The target is the cytochrome c biogenesis protein, transmembrane region, or possibly one domain of it.

Target sequence: MKKYIFLLLVFIGLGAQAQIHEPVKWSASIEKISNTEAYLVATATIEKGWHLYSQDVPDGGPVATSFEFDTSSKKFKLIGETEEGEGHVVDDKIFEMKIKYFDNKAVFKQKIKFPPNLKIKITGGVAFMVCDDANCLPPTTEELEFSL

Starting nanobody binder, numbered sequentially along the chain: EVQLVESGGRLVRTGGSLRLSCAASGYTFGLYVEGWFRQAPGKEREVVAAIRSLFGLTWYADSVKGRFTISRDNAKNTVYLQMNSLKPEDTAVYYCARSRRSTRDYTGTDDYLYWGQGTQVTVSS

This is the structural model for those sequences.
Amino acid sequence: MKKYIFLLLVFIGLGAQAQIHEPVKWSASIEKISNTEAYLVATATIEKGWHLYSQDVPDGGPVATSFEFDTSSKKFKLIGETEEGEGHVVDDKIFEMKIKYFDNKAVFKQKIKFPPNLKIKITGGVAFMVCDDANCLPPTTEELEFSL
Amino acid sequence: EVQLVESGGRLVRTGGSLRLSCAASGYTFGLYVEGWFRQAPGKEREVVAAIRSLFGLTWYADSVKGRFTISRDNAKNTVYLQMNSLKPEDTAVYYCARSRRSTRDYTGTDDYLYWGQGTQVTVSS
């Protein structure tokens, strides 16, 4: 009885189980190229039956995956666009258009350039939307932290 | 349907202050770039300020830096432009706009997909 009350309070305090279904888990890592170049790597682990959309989605479709990196320190530069894998291109029946999406795992890489021997934490974020075959969750964001 | 509605434009004296509002609807607020543009008579529409989706990072044109402040209230779905130390050359129609999608470029009109109707700001000497 007392353990269930404690678990209920923690469960209610988190507000988590009923309010948040998170079919995507994000992780962040660094892939060093040299003393002055690296990739910021964001990896989505996607629950079976769910789809995460490409960064390149037609207007009127689902919310495209998009990345933002905090460059306010001015200690590093973003080089080019955030790269993604091949994914799956389908004629999506919900949105009635060709859409690229990922299942299982999606890896996104952002090249950066920086002075030699830089040690810094880089904050980023991802805005994204996920759907299963019938329903979509509201678009949302996740913070990412990269240790250079 | 995405809608952006500006308000707050009026006549003010040189050195005065004014706050513009842009009420946004029809999209998930905070996932795009919102920008303020202006167009003076006989001139091209130019970017004034922009605010990014995730961190609220702001950008300002050199001509307004230090005088104007863009801000966003996600609970009200509203973007603001606080304009201080106004000059006659700030006279223009001011437009609120939302980006096509996430983008690093904030300064081109073609980076923005949806536009408000505009609100007139007139700064008298």

All structures and binding effects described here are computed predictions, not experimental findings.

## Trial 1: Positions 52 and 113

The binder receives Arg52 to Ile in CDR2 and Leu113 to Lys in CDR3. The starting design, our first incumbent, cannot be placed reliably on the target, so its contacts are unknown. Introduced together, the mutations are predicted to impair binding. The variant's placement is also uncertain, and neither mutation can be blamed alone.

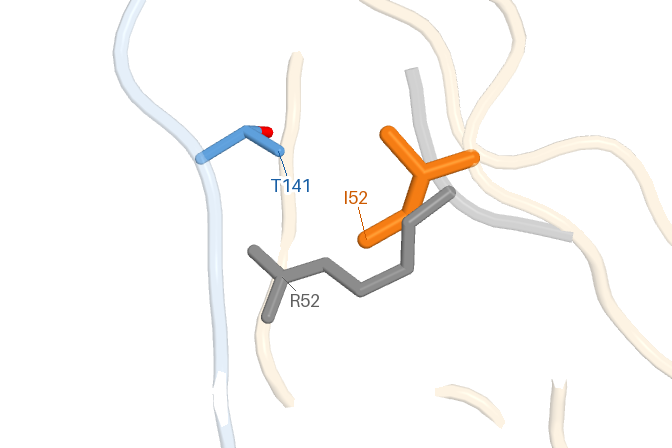
Arg52 to Ile near target Thr141, with the old binder overlaid on the new pose (old side chain gray, new orange, target residues blue). Dashes in these pictures mark polar contacts in a single prediction; the text counts only contacts that most of the models share.

## Trial 2: Positions 28 and 54

Binder Thr28 to Met in CDR1 accompanies Leu54 to Gln in CDR2, again with no known prior contacts. Modeling suggests that the pair loosens binding relative to the incumbent. No dependable structure explains why.

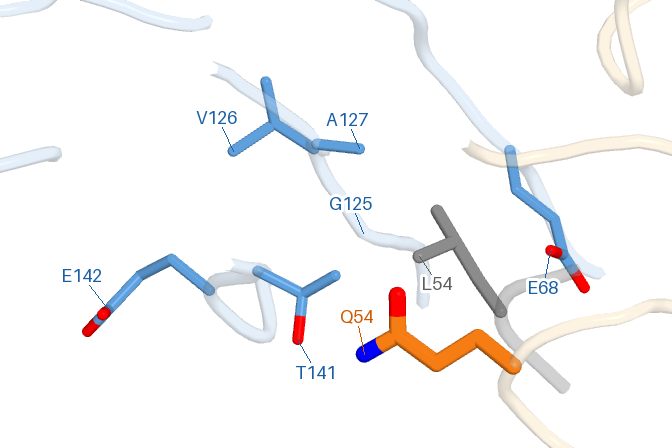
Leu54 to Gln among target Glu68, Gly125, Val126, Ala127 and Thr141.

## Trial 3: Position 104

Binder Arg104 to Asp reverses a charge in CDR3. Its effect on binding is evaluated, and the computed call is unfavorable. The binding mode remains unresolved, leaving the cause open.

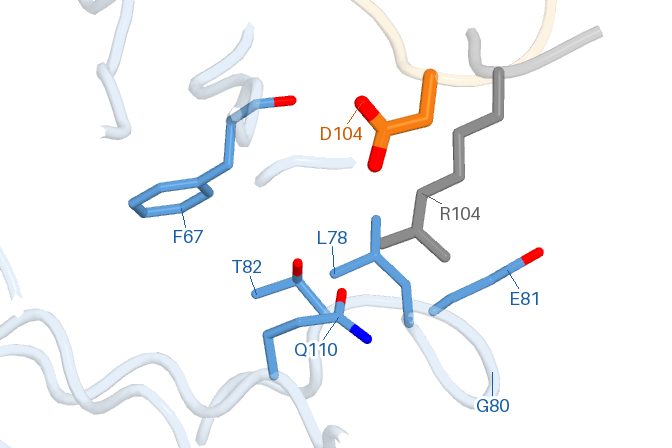
Arg104 to Asp near target Leu78, Glu81 and Gln110.

## Trial 4: Position 104

Arg104 to Ser instead makes this binder residue small and neutral. The mutation is expected to weaken binding. Arginine thus outranks both replacements in the starting background, though no reliable contacts account for this.

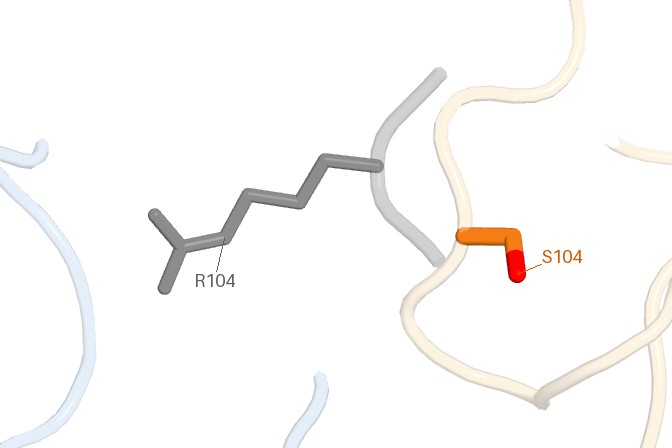
Arg104 to Ser, with the old binder overlaid on the new pose and no target residue near enough to draw.

## Trial 5: Positions 55 and 102

Binder Phe55 to Pro removes an aromatic ring from CDR2, while Ser102 to Asp adds a charge to CDR3. The model suggests looser binding than the incumbent's. Placement stays uncertain, and the two effects cannot be separated.

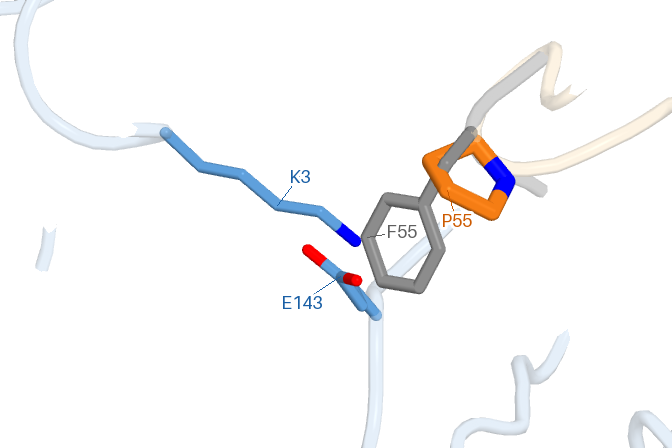
Phe55 to Pro near target Lys3 and Glu143, with the old binder overlaid on the new pose.

## Trial 6: Position 53

Binder Ser53 to Asp places a carboxylate in CDR2. The predicted effect on binding is favorable, and the variant becomes the incumbent. The complex can now be modeled with confidence, yet Asp53 only grazes target Glu68. Its benefit may be indirect, perhaps through the shape of the loop.

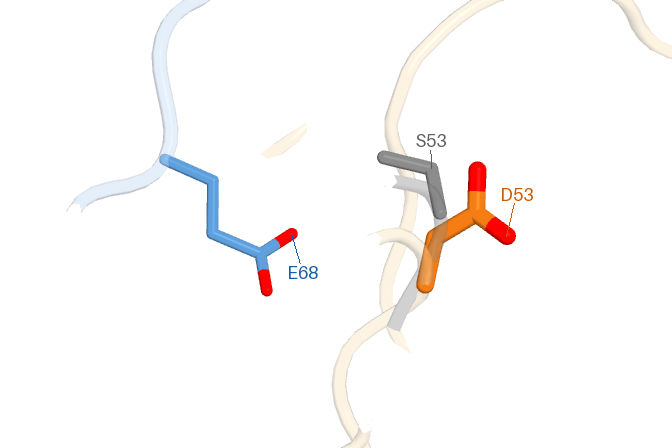
Ser53 to Asp beside target Glu68.

## Trial 7: Position 101

Binder Arg101 to Ser replaces a CDR3 residue that forms a salt bridge with target Asp56 and a hydrogen bond to the backbone of target Gln55. In this binder, the mutation is predicted to impair binding. The pose becomes uncertain, plausibly because short, neutral serine cannot pair with the acidic loop as arginine does.

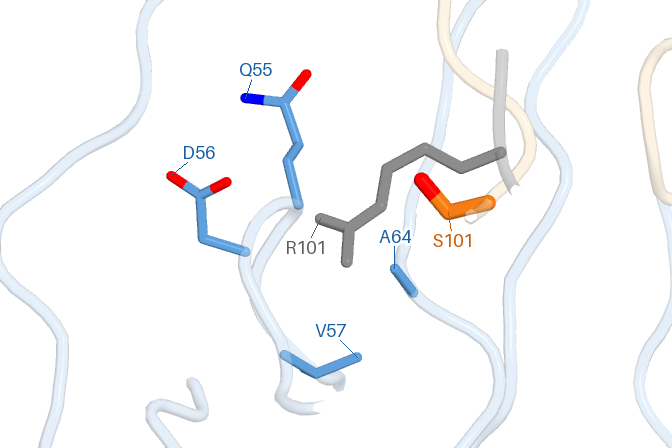
Arg101 to Ser near target Gln55 and Asp56.

## Trial 8: Positions 102 and 104

The binder takes Ser102 to Phe and Arg104 to Ser. Ser102 brushes target Ser66 and Phe67. Arg104 rests against target Leu78, forms a salt bridge with target Glu81, and hydrogen bonds to the target's Gln110 and Gly80 backbone. Modeling suggests that the pair greatly loosens binding. No trustworthy pose remains; lost arginine interactions, added phenylalanine bulk or both could be responsible.

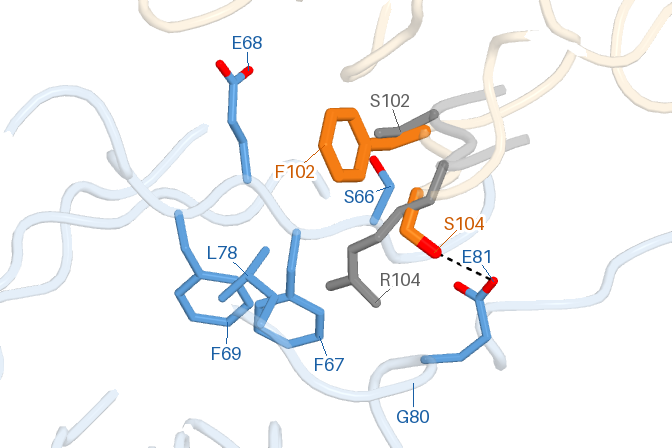
Ser102 to Phe and Arg104 to Ser near target Ser66, Phe67, Leu78 and Glu81.

## Trial 9: Position 52

Binder Arg52 to Leu replaces a side chain lying against target Glu68. The computed call on binding is strongly unfavorable. The variant cannot be positioned reliably, perhaps because leucine offers the neighboring carboxylate no polar partner.

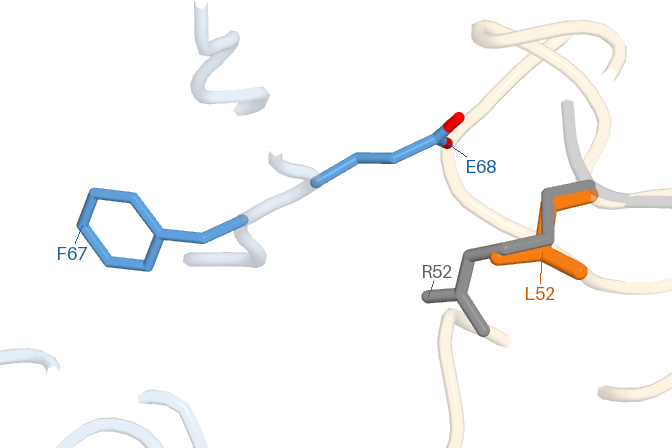
Arg52 to Leu near target Phe67 and Glu68, with the variant overlaid on the earlier pose.

## Trial 10: Positions 31 and 54

Binder Leu31 to Phe in CDR1 accompanies Leu54 to Ile. Both leucines lie on target strands: Leu31 against Ser66, Phe67, Glu68 and Ala127, and Leu54 against Glu68, Gly125 and Thr141, with a backbone hydrogen bond to Glu68. Together, the mutations are predicted to impair binding. The new contacts are uncertain, but since both positions stay hydrophobic, shape is a likely cause.

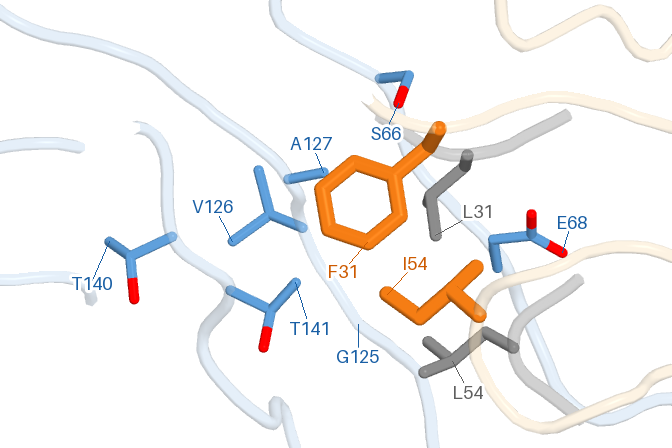
Leu31 to Phe and Leu54 to Ile near target Ser66, Glu68, Ala127 and Thr141.

## Trial 11: Positions 31 and 54

The same strand-facing binder residues now undergo Leu31 to Trp and Leu54 to Ile. The model suggests looser binding than the incumbent's, again without a settled pose. The shared isoleucine, which branches nearer the backbone than leucine, may fit poorly, but neither trial isolates it.

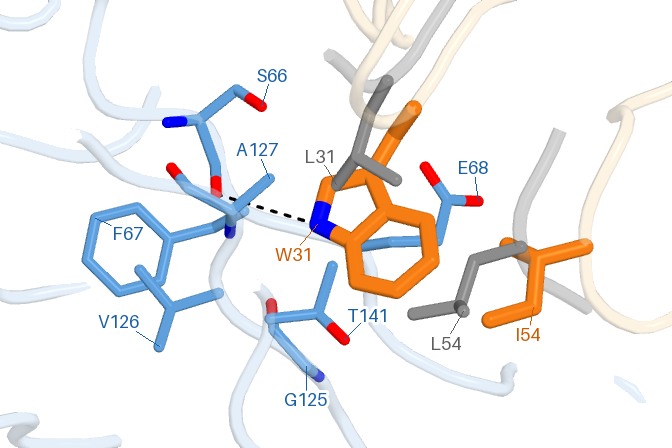
Leu31 to Trp and Leu54 to Ile near target Phe67, Glu68, Gly125 and Thr141.

## Trial 12: Position 52

Binder Arg52 to Thr shortens the side chain resting on target Glu68. The predicted effect on binding is strongly favorable, and the new incumbent carries Thr52 with Asp53.

Thr52 keeps the packing and adds a hydrogen bond to Glu68, which also gains a backbone hydrogen bond from binder Asp53. Binder Phe29 and Leu31 now reach target Ala127 and Val126, respectively. A small polar residue probably lets these loops settle onto the strands. That apparently outweighs losses in CDR3, where Arg100 gives up a salt bridge to target Asp59, and Arg101 and Arg104 lose their hydrogen bonds to the target backbone.

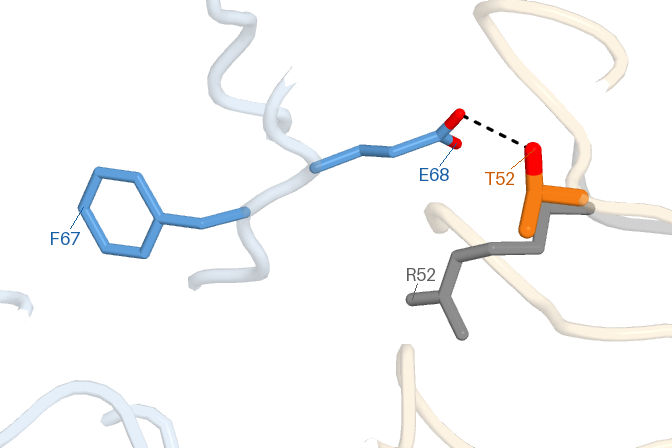
Arg52 to Thr beside target Phe67 and Glu68.

## Trial 13: Position 53

Binder Asp53 to Ser restores the starting residue at a position whose backbone hydrogen bonds to target Glu68. Introduced here, it is predicted to impair binding severely. Serine keeps that bond and adds another to Glu68, and some CDR3 interactions return, but binder Phe29 loses contact with target Val63, Ala127 and Pro139. This hydrophobic packing may matter more than the added polar bonds.

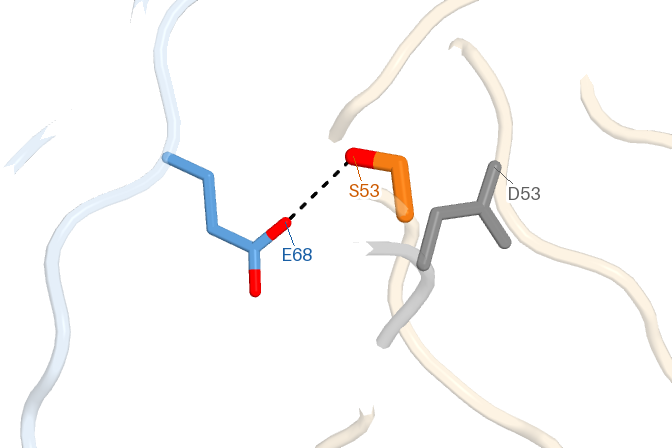
Asp53 to Ser beside target Glu68.

## Trial 14: Positions 53 and 104

The binder receives Asp53 to Ile and Arg104 to Asp. Asp53 bonds through its backbone to target Glu68, while Arg104 touches target Leu78 and hydrogen bonds to target Gln110. The modeled complex suggests tighter binding, and both mutations join Thr52 in the incumbent.

Ile53 preserves the backbone bond, and Asp104 stays against Leu78 but loses Gln110. These contacts do not explain the gain. Although Arg104 to Asp alone is unfavorable in trial 3, the background differs, so neither mutation can take the credit.

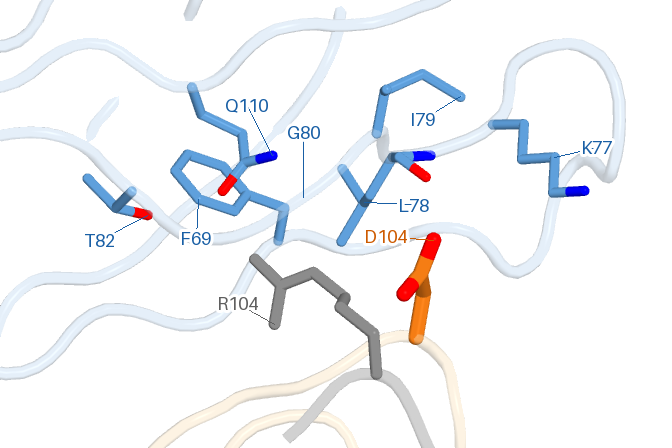
Arg104 to Asp near target Lys77, Leu78 and Gln110.

## Trial 15: Position 53

Binder Ile53 to Ser again alters the residue whose backbone engages target Glu68. The computed call on binding is strongly unfavorable. The binder shifts, Ser53 scarcely reaches Glu68, and binder Phe29 again leaves target Val63, Ala127 and Pro139. The repetition suggests that position 53 influences how CDR1 sits.

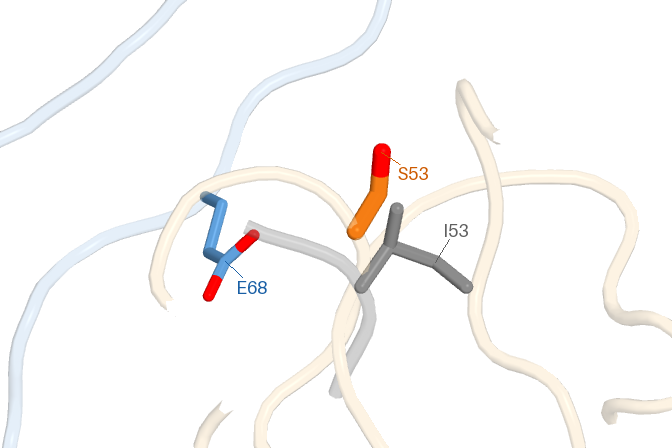
Ile53 to Ser beside target Glu68.

## Trial 16: Position 31

Binder Leu31 to Tyr enlarges a residue that spans target Ser66 to Glu68 and Gly125 to Ala127, with a backbone hydrogen bond to Ser66. The mutation is predicted to have essentially no effect on binding, so the incumbent keeps leucine.

Tyrosine retains these contacts. Binder Phe29 gains target Thr141, while binder Leu54, Leu57 and Tyr114 lose packing with target Thr141, Asp70 and Asp59, respectively. A ring evidently can fit here, which adds suspicion, though not proof, against Ile54 in trials 10 and 11.

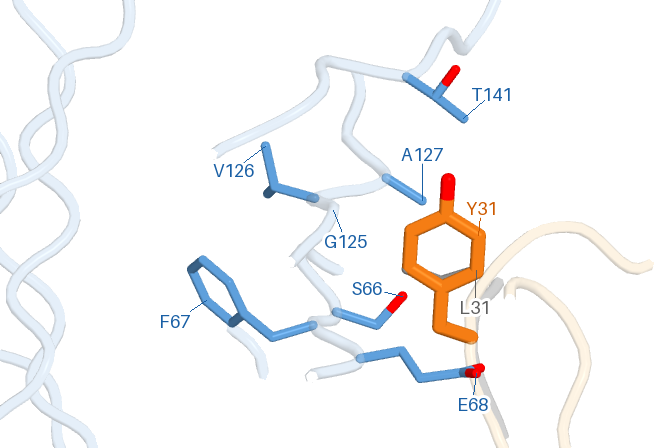
Leu31 to Tyr over target Ser66, Phe67, Glu68, Gly125, Val126 and Ala127.

## Trial 17: Positions 100 and 114

Binder Arg100 to Gln and Tyr114 to Asn both alter CDR3. Arg100 forms salt bridges with target Asp56 and Glu81, and Tyr114 lies against target Asp59 and hydrogen bonds to it. The modeled complex suggests that the pair loosens binding. Neither replacement holds a stable contact, and binder Leu54 and Arg101 lose some packing. The shorter, neutral amides probably serve these acidic loops poorly, though their separate effects are unknown.

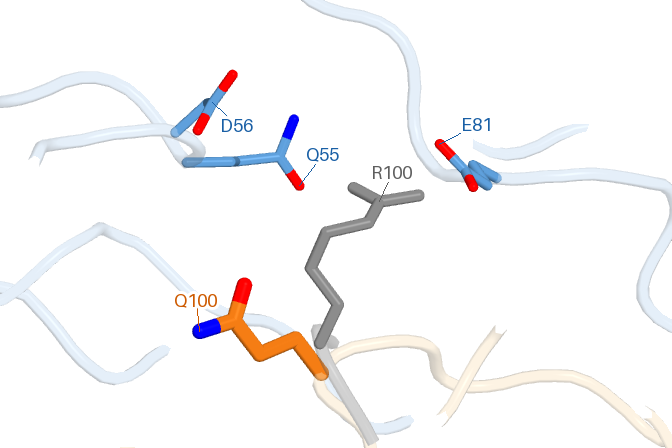
Arg100 to Gln near target Gln55, Asp56 and Glu81.

## What the predictions favor

The best design is that of trial 14, carrying Arg52 to Thr, Ser53 to Ile and Arg104 to Asp. Its interface is modeled with confidence, and its predicted binding is far better than the starting design's.

Final sequence: EVQLVESGGRLVRTGGSLRLSCAASGYTFGLYVEGWFRQAPGKEREVVAAITILFGLTWYADSVKGRFTISRDNAKNTVYLQMNSLKPEDTAVYYCARSRRSTDDYTGTDDYLYWGQGTQVTVSS

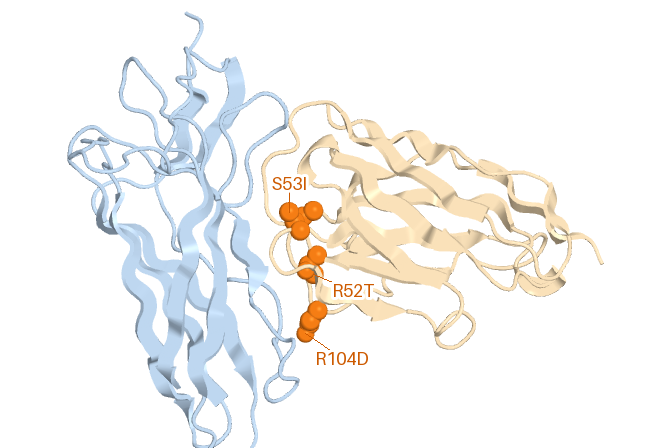
The final complex, with the target pale blue, the binder pale orange and side chains that differ from the start as orange spheres.

The predictions favor a binder anchored on target Glu68, with a small hydrogen-bonding side chain at binder position 52 and backbone bonds from positions 53 to 55. Aspartate and isoleucine both serve at 53, so charge seems unnecessary there. Hydrophobic binder residues Phe29, Leu31, Leu54 and Phe55 cover the target's strands and adjoining loops, with tyrosine tolerated at 31. In CDR3, positive Arg100 and Arg101 complement target Asp56 and Glu81, while Tyr114 offers a hydrogen bond to target Asp59.

The predictions advise against leucine at binder position 52, serine at 53 or 101, and replacing Arg100 and Tyr114 together with shorter amides. Isoleucine at 54 remains suspect, and aspartate at 104 is supported only alongside Thr52 and Ile53. Extra polar bonds appear to be a poor trade when they come at the cost of Phe29's hydrophobic packing.